Tuning a minibinder against a Caldanaerobius methyltransferase

The starting design is a 77-residue minibinder with this sequence: SIFNNLFTNPEATRRYFRLAEREGERIARERGLTPEEEAALRLIRAALKSGDFKPIYMEMSQKERRVFYRRVAEALQ

Its target is methylated-DNA--protein-cysteine methyltransferase from Caldanaerobius: MFFISTMETVIGKIYIASSSKGLSKISFDSDEFRKWLEGRGKEWKYDESKNLEVARQLNDYFNGALKKFEVDLDIVTTDFQRSVYDVLMKVPYGQLVSYKDIAVSIHCPRACRAVGGAVHRNPVPIIVPCHRVINSNGTIGGFAYDIDLKKKLLRIEGVVL

Co-folded model of the target and the binder:
């Protein structure tokens, strides 16, 4: 069973899905969120109360009142994706890493494209901070959503590229 | 979402704090408050008195902020 809700933020509407075990999906796009729900093969219902603590932490983040998330995750990952996300979750608020830095950190220094793929497929953006990953040359890199959204998240954190 | 316009619209922000105060006072009468619920209610009242909503919210602990959000959600049921 997934419990779903939405919230309005300074970056637009956010779609949230949690299980009884933890946060499973954050999306910035209604069609992507619906397709994700359908692809999971589980029942879901709207229940904002089940996502109240995640929504609180996200709202505090957008208001400049929270820099470190404390959220249990229930996400489906490959072993490679998990290694990438574990490194990402250690990148502090307002700090950046490159795709190459992550590849080196997971002991796969030639795997920058694969790291980029894992970063792009992150099911829980903001909480797993894929927006903090940039190119080695200092350029912003890609994002799973509108690139202006990545710029907005970085600006919230006091980062201007 | 029950948190639309929190800290972006002054009237909406005051309304959320008043809802949290009312719900906190109701619970105090029905069963009494825990120490963290009492601390949250004290800060909610201080914010309503001063009008310093966001600064006072930022001084709240994470547990006190959870109480605030829960009171608003309960009041809007």
């Amino acid at each position: 069973m997934f419990f779903i809700s939405t919230m309005e933020t300074v970056i637009g509407k956010i779609y949230i899905a949690s299980s009884s075990k933890g946060l499973s999906k954050i999306s910035f796009d209604s069609d992507e969120f619906r397709k994700w729900l359908e692809g999971r093969g589980k029942e879901w219902k709207y229940d904002e109360s089940k996502n109240l603590e995640v929504a609180r932490q996200l709202n505090d983040y957008f208001n400049g009142a929270l820099k470190k998330f404390e959220v249990d995750l229930d996400i489906v990952t490959t072993d490679f994706q998990r290694s990438v996300y574990d490194v990402l979750m250690k990148v502090p608020y307002g700090q950046l890493v490159s795709y190459k830095d992550i590849a080196v950190s997971i002991h796969c220094p030639r795997a920058c494209r694969a790291v980029g793929g894992a970063v792009h497929r992150n099911p829980v953006p903001i909480i797993v901070p894929c927006h903090r990953v940039i190119n080695s040359n200092g350029t912003i890199g890609g994002f799973a959503y509108d690139i202006d959204l990545k710029k907005k998240l970085l600006r919230i954190e006091g980062v201007v590229l | 979402s029950i948190f639309n316009n929190l800290f972006t619209n002054p009237e909406a922000t005051r309304r959320y704090f008043r809802l949290a105060e009312r719900e906190g006072e109701r619970i105090a009468r029905e069963r009494g408050l825990t120490p963290e619920e009492e601390a949250a209610l004290r800060l909610i009242r201080a914010a309503l008195k001063s009008g310093d909503f966001k600064p006072i919210y930022m001084e709240m602990s994470q547990k006190e902020r959870r109480v605030f959000y829960r009171r608003v959600a309960e009041a809007l049921q």

All structures and binding effects described here are predicted by computer rather than measured in a laboratory.

The binder sits mainly along a helical stretch of the target. From binder helix 4, Q62, R65, R66 and Y69 surround target R56, while A73 rests on target L52. Helix 3 sets K54, Y57 and M58 against target N63, D60 and A65, respectively. The binder's opening loop reaches target M7, E8, E48, L52 and N63. Each trial makes swaps in the reference, the best binder so far, and is compared with it.

How is binding affected by N9D+Y16L? Positively, the prediction says, and this variant becomes the reference. Neither loop position 9 nor position 16 in helix 1 keeps steady contact with the target, before or after. Elsewhere, binder S1, I2 and A73 lose their contacts with target M7, E48 and L52. The contacts do not explain the gain, and neither swap can be credited alone.

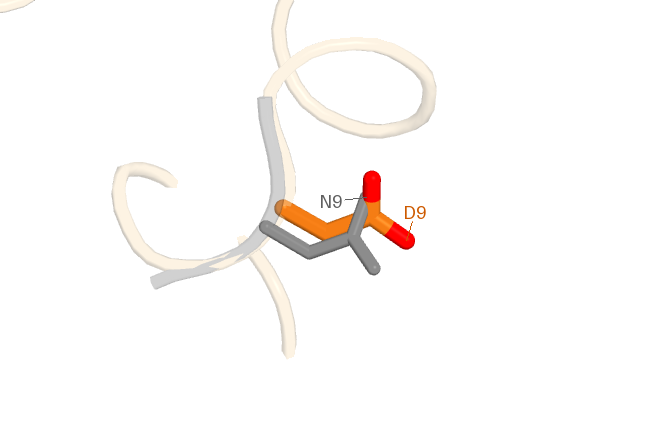
N9D, with the old side chain gray and the new one orange; target residues, blue in close-ups, are too distant to appear here. The close-ups each come from a single predicted structure, whose polar contacts are dashed; some don't hold up in repeat predictions, and the text doesn't count them.

Does the P55A variant hold onto the target as well as the reference? Yes, about as well in the model, so the reference stays. Although position 55 neighbors K54 in binder helix 3, neither proline nor alanine engages the target steadily.

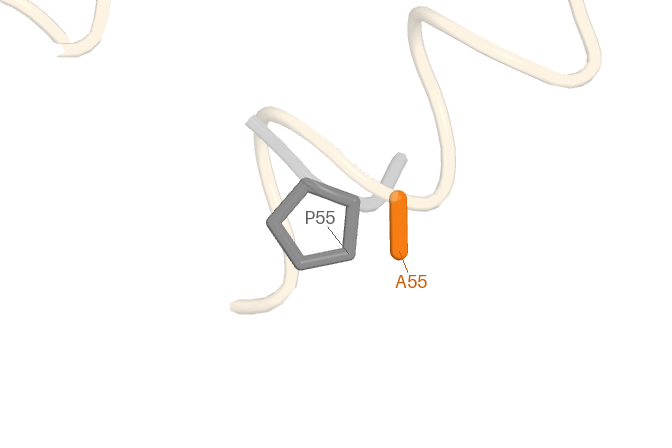
P55A, with no target residue near enough to draw.

Might Y69L+Q77H be expected to bind more poorly? Yes, far poorer binding is expected. Binder Y69 lies against target L52 and R56 and hydrogen-bonds to N59, whereas terminal Q77 has no lasting contact. The variant cannot be placed reliably. Leucine's inability to make that hydrogen bond is a plausible cause, though the swaps are not separated.

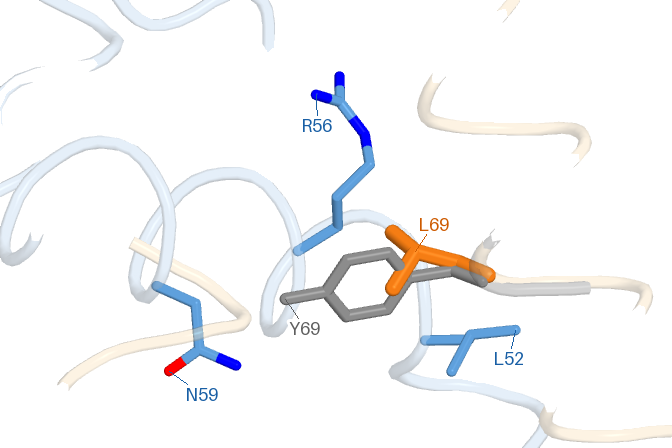
Y69L overlaid on the reference pose, beside target L52, R56 and N59.

Would dropping Q77R mean missing a better binder? No, predicted binding is about the same, and the swap is left behind. Arginine, like glutamine, finds no steady partner at the binder's tip. Binder S1 and A73 regain contact with target M7 and L52, without evident benefit.

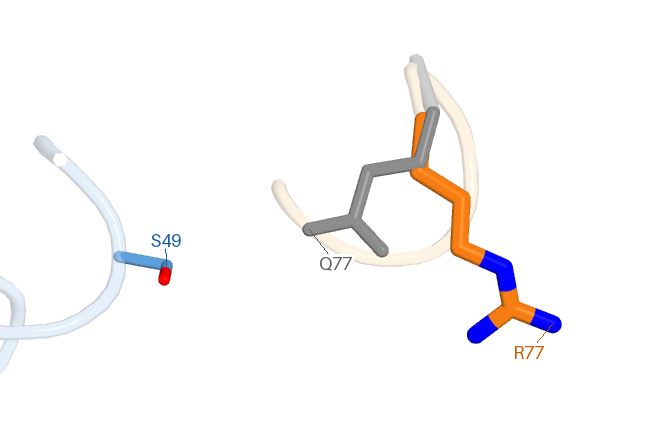
Q77R near target S49.

Is R65N+R70G neutral for binding? No, it is predicted to be highly detrimental. Binder R65 forms a salt bridge with target D60, hydrogen-bonds to the backbone of target A65, and lies against target R56 despite their like charges. Binder R70 only grazes target L52. The variant has no dependable pose, perhaps because asparagine lacks arginine's reach and charge, though glycine may also loosen helix 4.

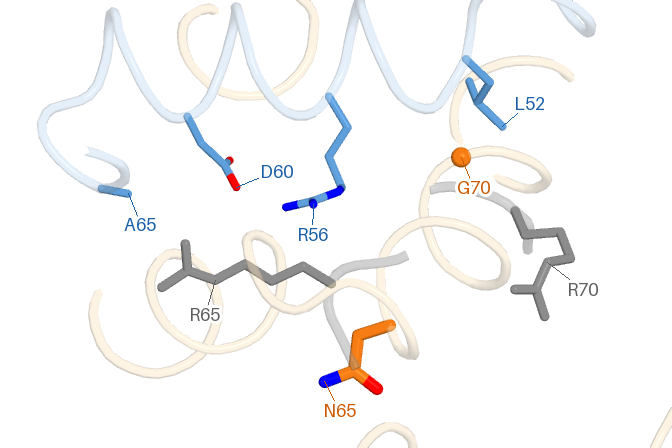
R65N+R70G overlaid on the reference pose, with target L52, R56, D60 and A65.

What does Y69F do to binding? It sharply weakens predicted binding, leaving the binder's placement uncertain. Phenylalanine keeps the ring that meets target L52 and R56 and removes only the hydroxyl. This suggests that the hydrogen bond to target N59 matters and that a ring alone is insufficient.

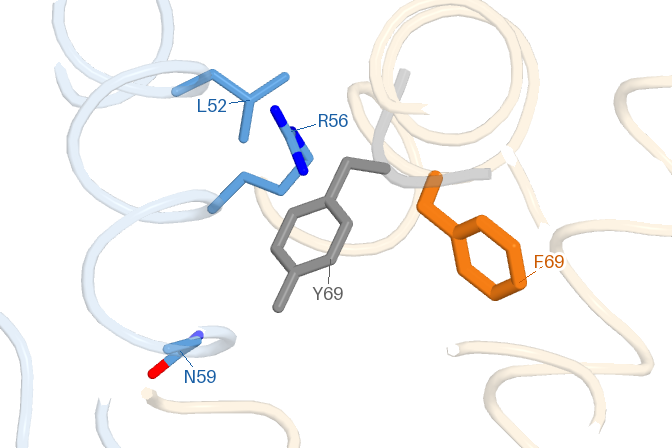
Y69F overlaid on the reference pose, with target L52, R56 and N59.

Does the Y57E variant hold on as well as before? No, its modelled hold is far weaker, with no trustworthy pose. Binder Y57 both leans on target D60 and hydrogen-bonds to it. Glutamate removes the ring and would put a negative charge beside that aspartate, probably causing repulsion.

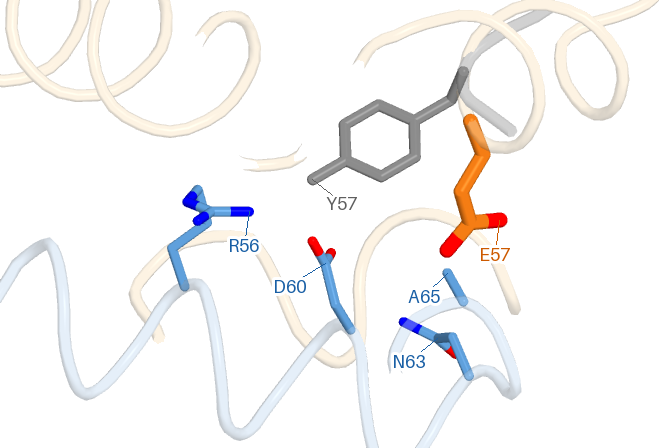
Y57E overlaid on the reference pose, with target R56, D60, N63 and A65.

Might L76A be expected to bind more poorly? No, it is predicted to bind better, and the swap joins the reference. Neither leucine nor alanine at this helix 4 position steadily touches the target, but nearby binder A73 regains contact with target L52. The smaller side chain may help the end of the helix settle.

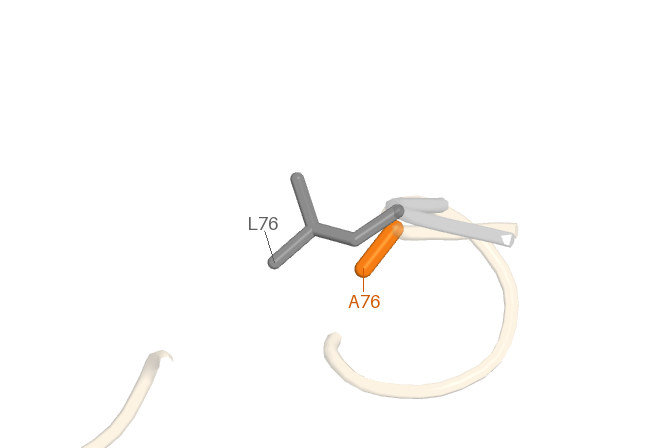
L76A, with no target residue within drawing range.

Would passing over R65N+A73M mean missing a better binder? No, computed binding declines steeply, and no clear pose emerges. The swaps replace the arginine linking target R56, D60 and A65 and enlarge the alanine facing target L52. Both variants carrying R65N fare badly, which casts suspicion on it, but methionine's own effect is unknown.

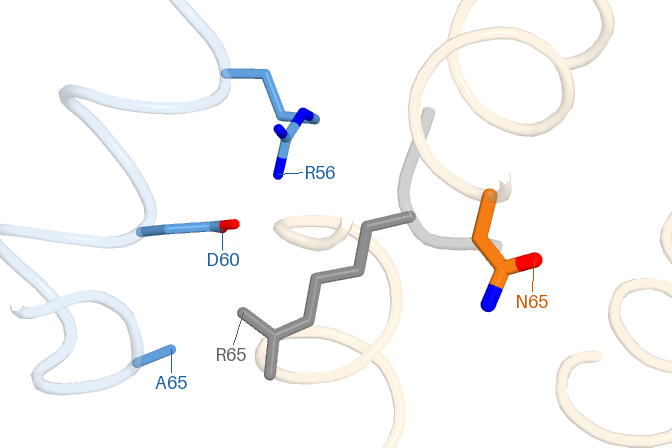
R65N overlaid on the reference pose, with target R56, D60 and A65.

Is I27R+A73F a neutral change? No, it is predicted to be beneficial, and both swaps are carried forward. Where binder A73 reaches only target L52, F73 spreads over E48, S49 and L52. Position 27 in helix 1 has no steady contact either way. Binder N4 loses a hydrogen bond to the backbone of target E8, and binder Y69 parts from target L52. The ring's broader packing plausibly outweighs these losses, although I27R may contribute.

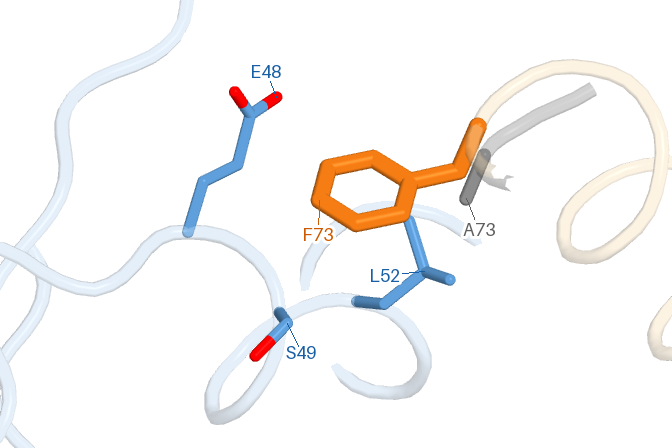
A73F with target E48, S49 and L52.

How does L6A affect binding? Very negatively, by prediction, and the variant finds no convincing placement. Binder L6 merely brushes target N63, too little to explain such a drop. It may instead help shape the opening loop.

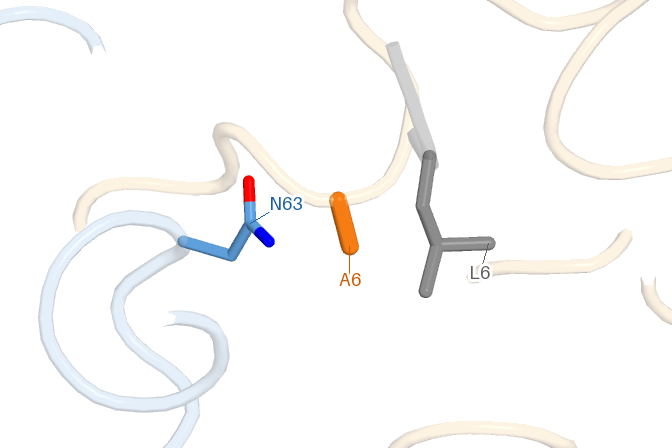
L6A overlaid on the reference pose, near target N63.

Does F3V+L6R hold onto the target as well as the reference? No, it is expected to hold far less well, and its pose is unresolved. Valine shortens the binder side chain resting on target L52, while arginine puts a charge in place of the leucine near target N63. Either could disturb the loop, so the effect of F3V alone remains open.

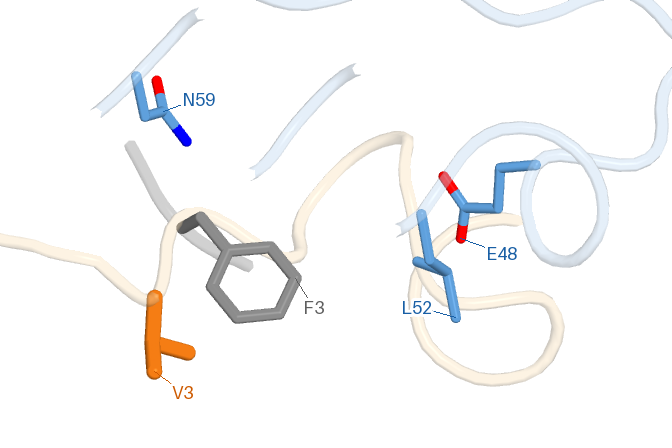
F3V with target E48, L52 and N59.

Might K54R bind more poorly? Yes, much poorer binding is predicted, with no reliable placement. Binder K54 lies against target N63 and hydrogen-bonds to its backbone. Arginine preserves the charge, so the likely difficulty is fitting its broader, flat tip where lysine's compact amine sits.

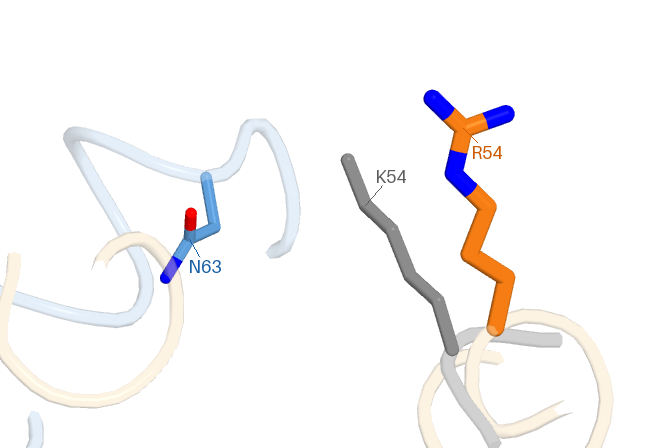
K54R overlaid on the reference pose, beside target N63.

Would leaving out R65L+R70Q mean losing a better binder? No, modelled binding falls sharply, and the pose becomes uncertain. Leucine cannot reproduce binder R65's salt bridge to target D60 or its hydrogen bond to target A65. That probably matters more than binder R70's faint touch on target L52, though the swaps come together.

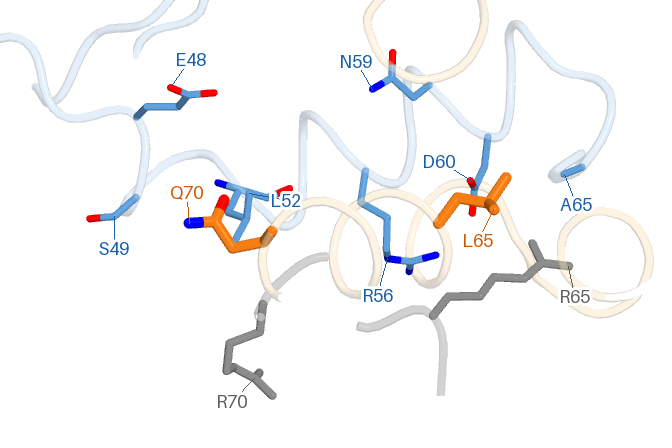
R65L+R70Q overlaid on the reference pose, with target residues including L52, R56, D60 and A65.

Is R65E neutral as far as binding goes? No, it is computed to be severely detrimental, with no well-defined pose. A negative charge might suit target R56, but it would also face target D60, the arginine's salt-bridge partner. This single swap supports the inference that losing R65 hurts the paired variants too.

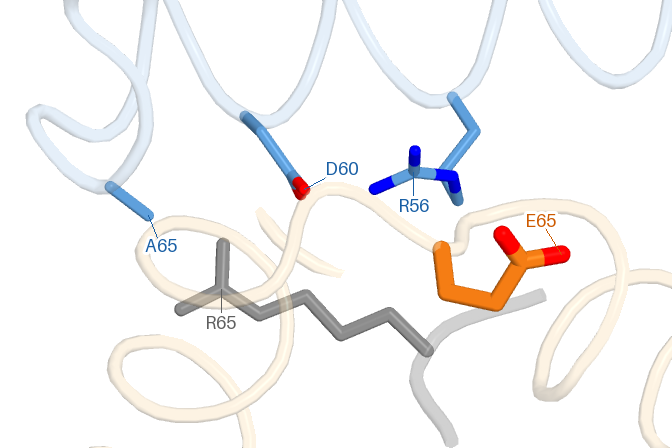
R65E overlaid on the reference pose, with target R56, D60 and A65.

How does binding respond to K54R+Y69N? It is predicted to suffer greatly, and the variant cannot be positioned with confidence. K54R, at the contact with target N63, is already damaging alone. Asparagine is probably too short to replace tyrosine against target R56 and N59, but its share cannot be separated.

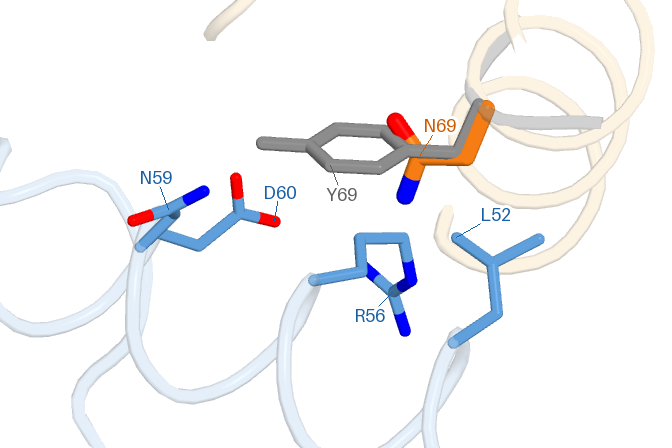
Y69N overlaid on the reference pose, with target L52, R56, N59 and D60.

Does P35A keep the binder's hold on the target? Yes, the predicted hold is about the same, and the reference is unchanged. This helix 2 position makes no lasting target contact as either proline or alanine.

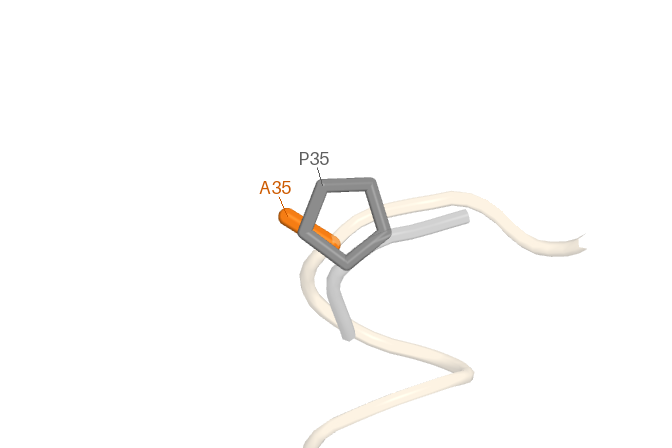
P35A, with no target residue close enough to show.

Might L6I be expected to weaken binding? Yes, a large loss is predicted. Leucine's light touch on target N63 gives way to no steady contact. Binder K54 stops packing against N63, while binder F3 gains a backbone hydrogen bond to target N59. Isoleucine is the same size but branches nearer the backbone, so the loop may depend on leucine's particular shape.

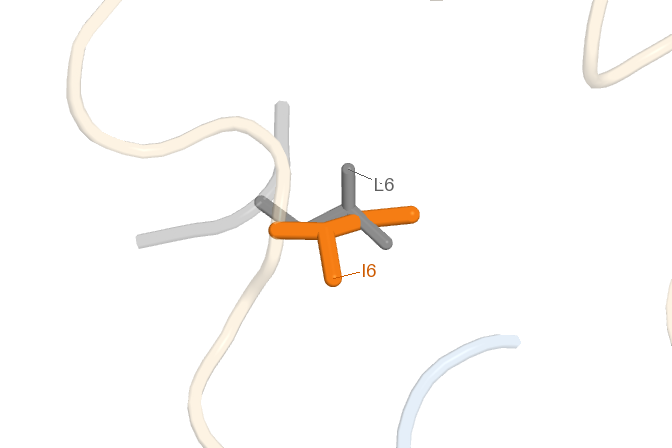
L6I, with no target residue near enough to appear.

Would dropping Y69L+F73H mean missing a better binder? No, predicted binding declines greatly, and no secure pose is found. Leucine removes the hydroxyl that reaches target N59, while histidine offers a smaller, more polar ring to target E48, S49 and L52. Every variant lacking Y69 fares badly, so histidine cannot be judged separately.

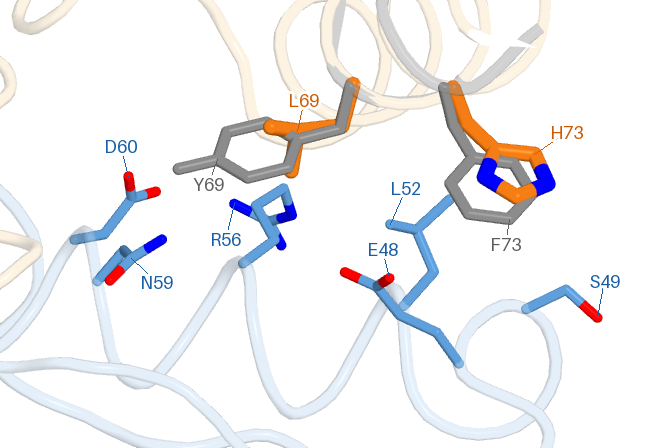
Y69L+F73H overlaid on the reference pose, with target E48, S49, L52, R56, N59 and D60.

The best design overall carries N9D+Y16L+I27R+A73F+L76A. It is predicted to bind far better than the start, with a confidently modelled interface.

Its sequence is: SIFNNLFTDPEATRRLFRLAEREGERRARERGLTPEEEAALRLIRAALKSGDFKPIYMEMSQKERRVFYRRVFEAAQ

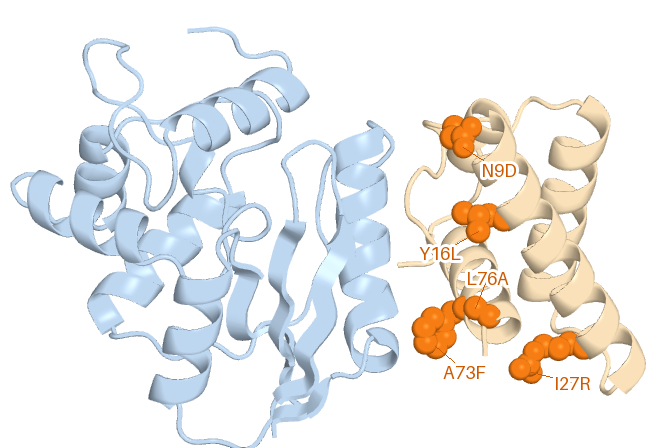
The final complex, with the target pale blue, the binder pale orange and side chains that differ from the start as orange spheres.

Against this target, the predictions favor a binder with closely matched polar contacts: lysine at 54 for the backbone of target N63, tyrosine at 57 for target D60, arginine at 65 for target D60 and A65, and tyrosine at 69 for target R56 and N59. They also favor leucine at binder position 6, despite its slight contact. Phenylalanine at 73 covers target E48, S49 and L52, though its benefit is seen only alongside I27R, and alanine is preferred to leucine at 76. Binder F3, F7, M58, Q62 and R66 add contacts whose individual worth is untested.

The predictions argue against acidic side chains facing target D60, and against assuming that similar residues are interchangeable: Y69F, K54R and L6I each carry a large computed cost.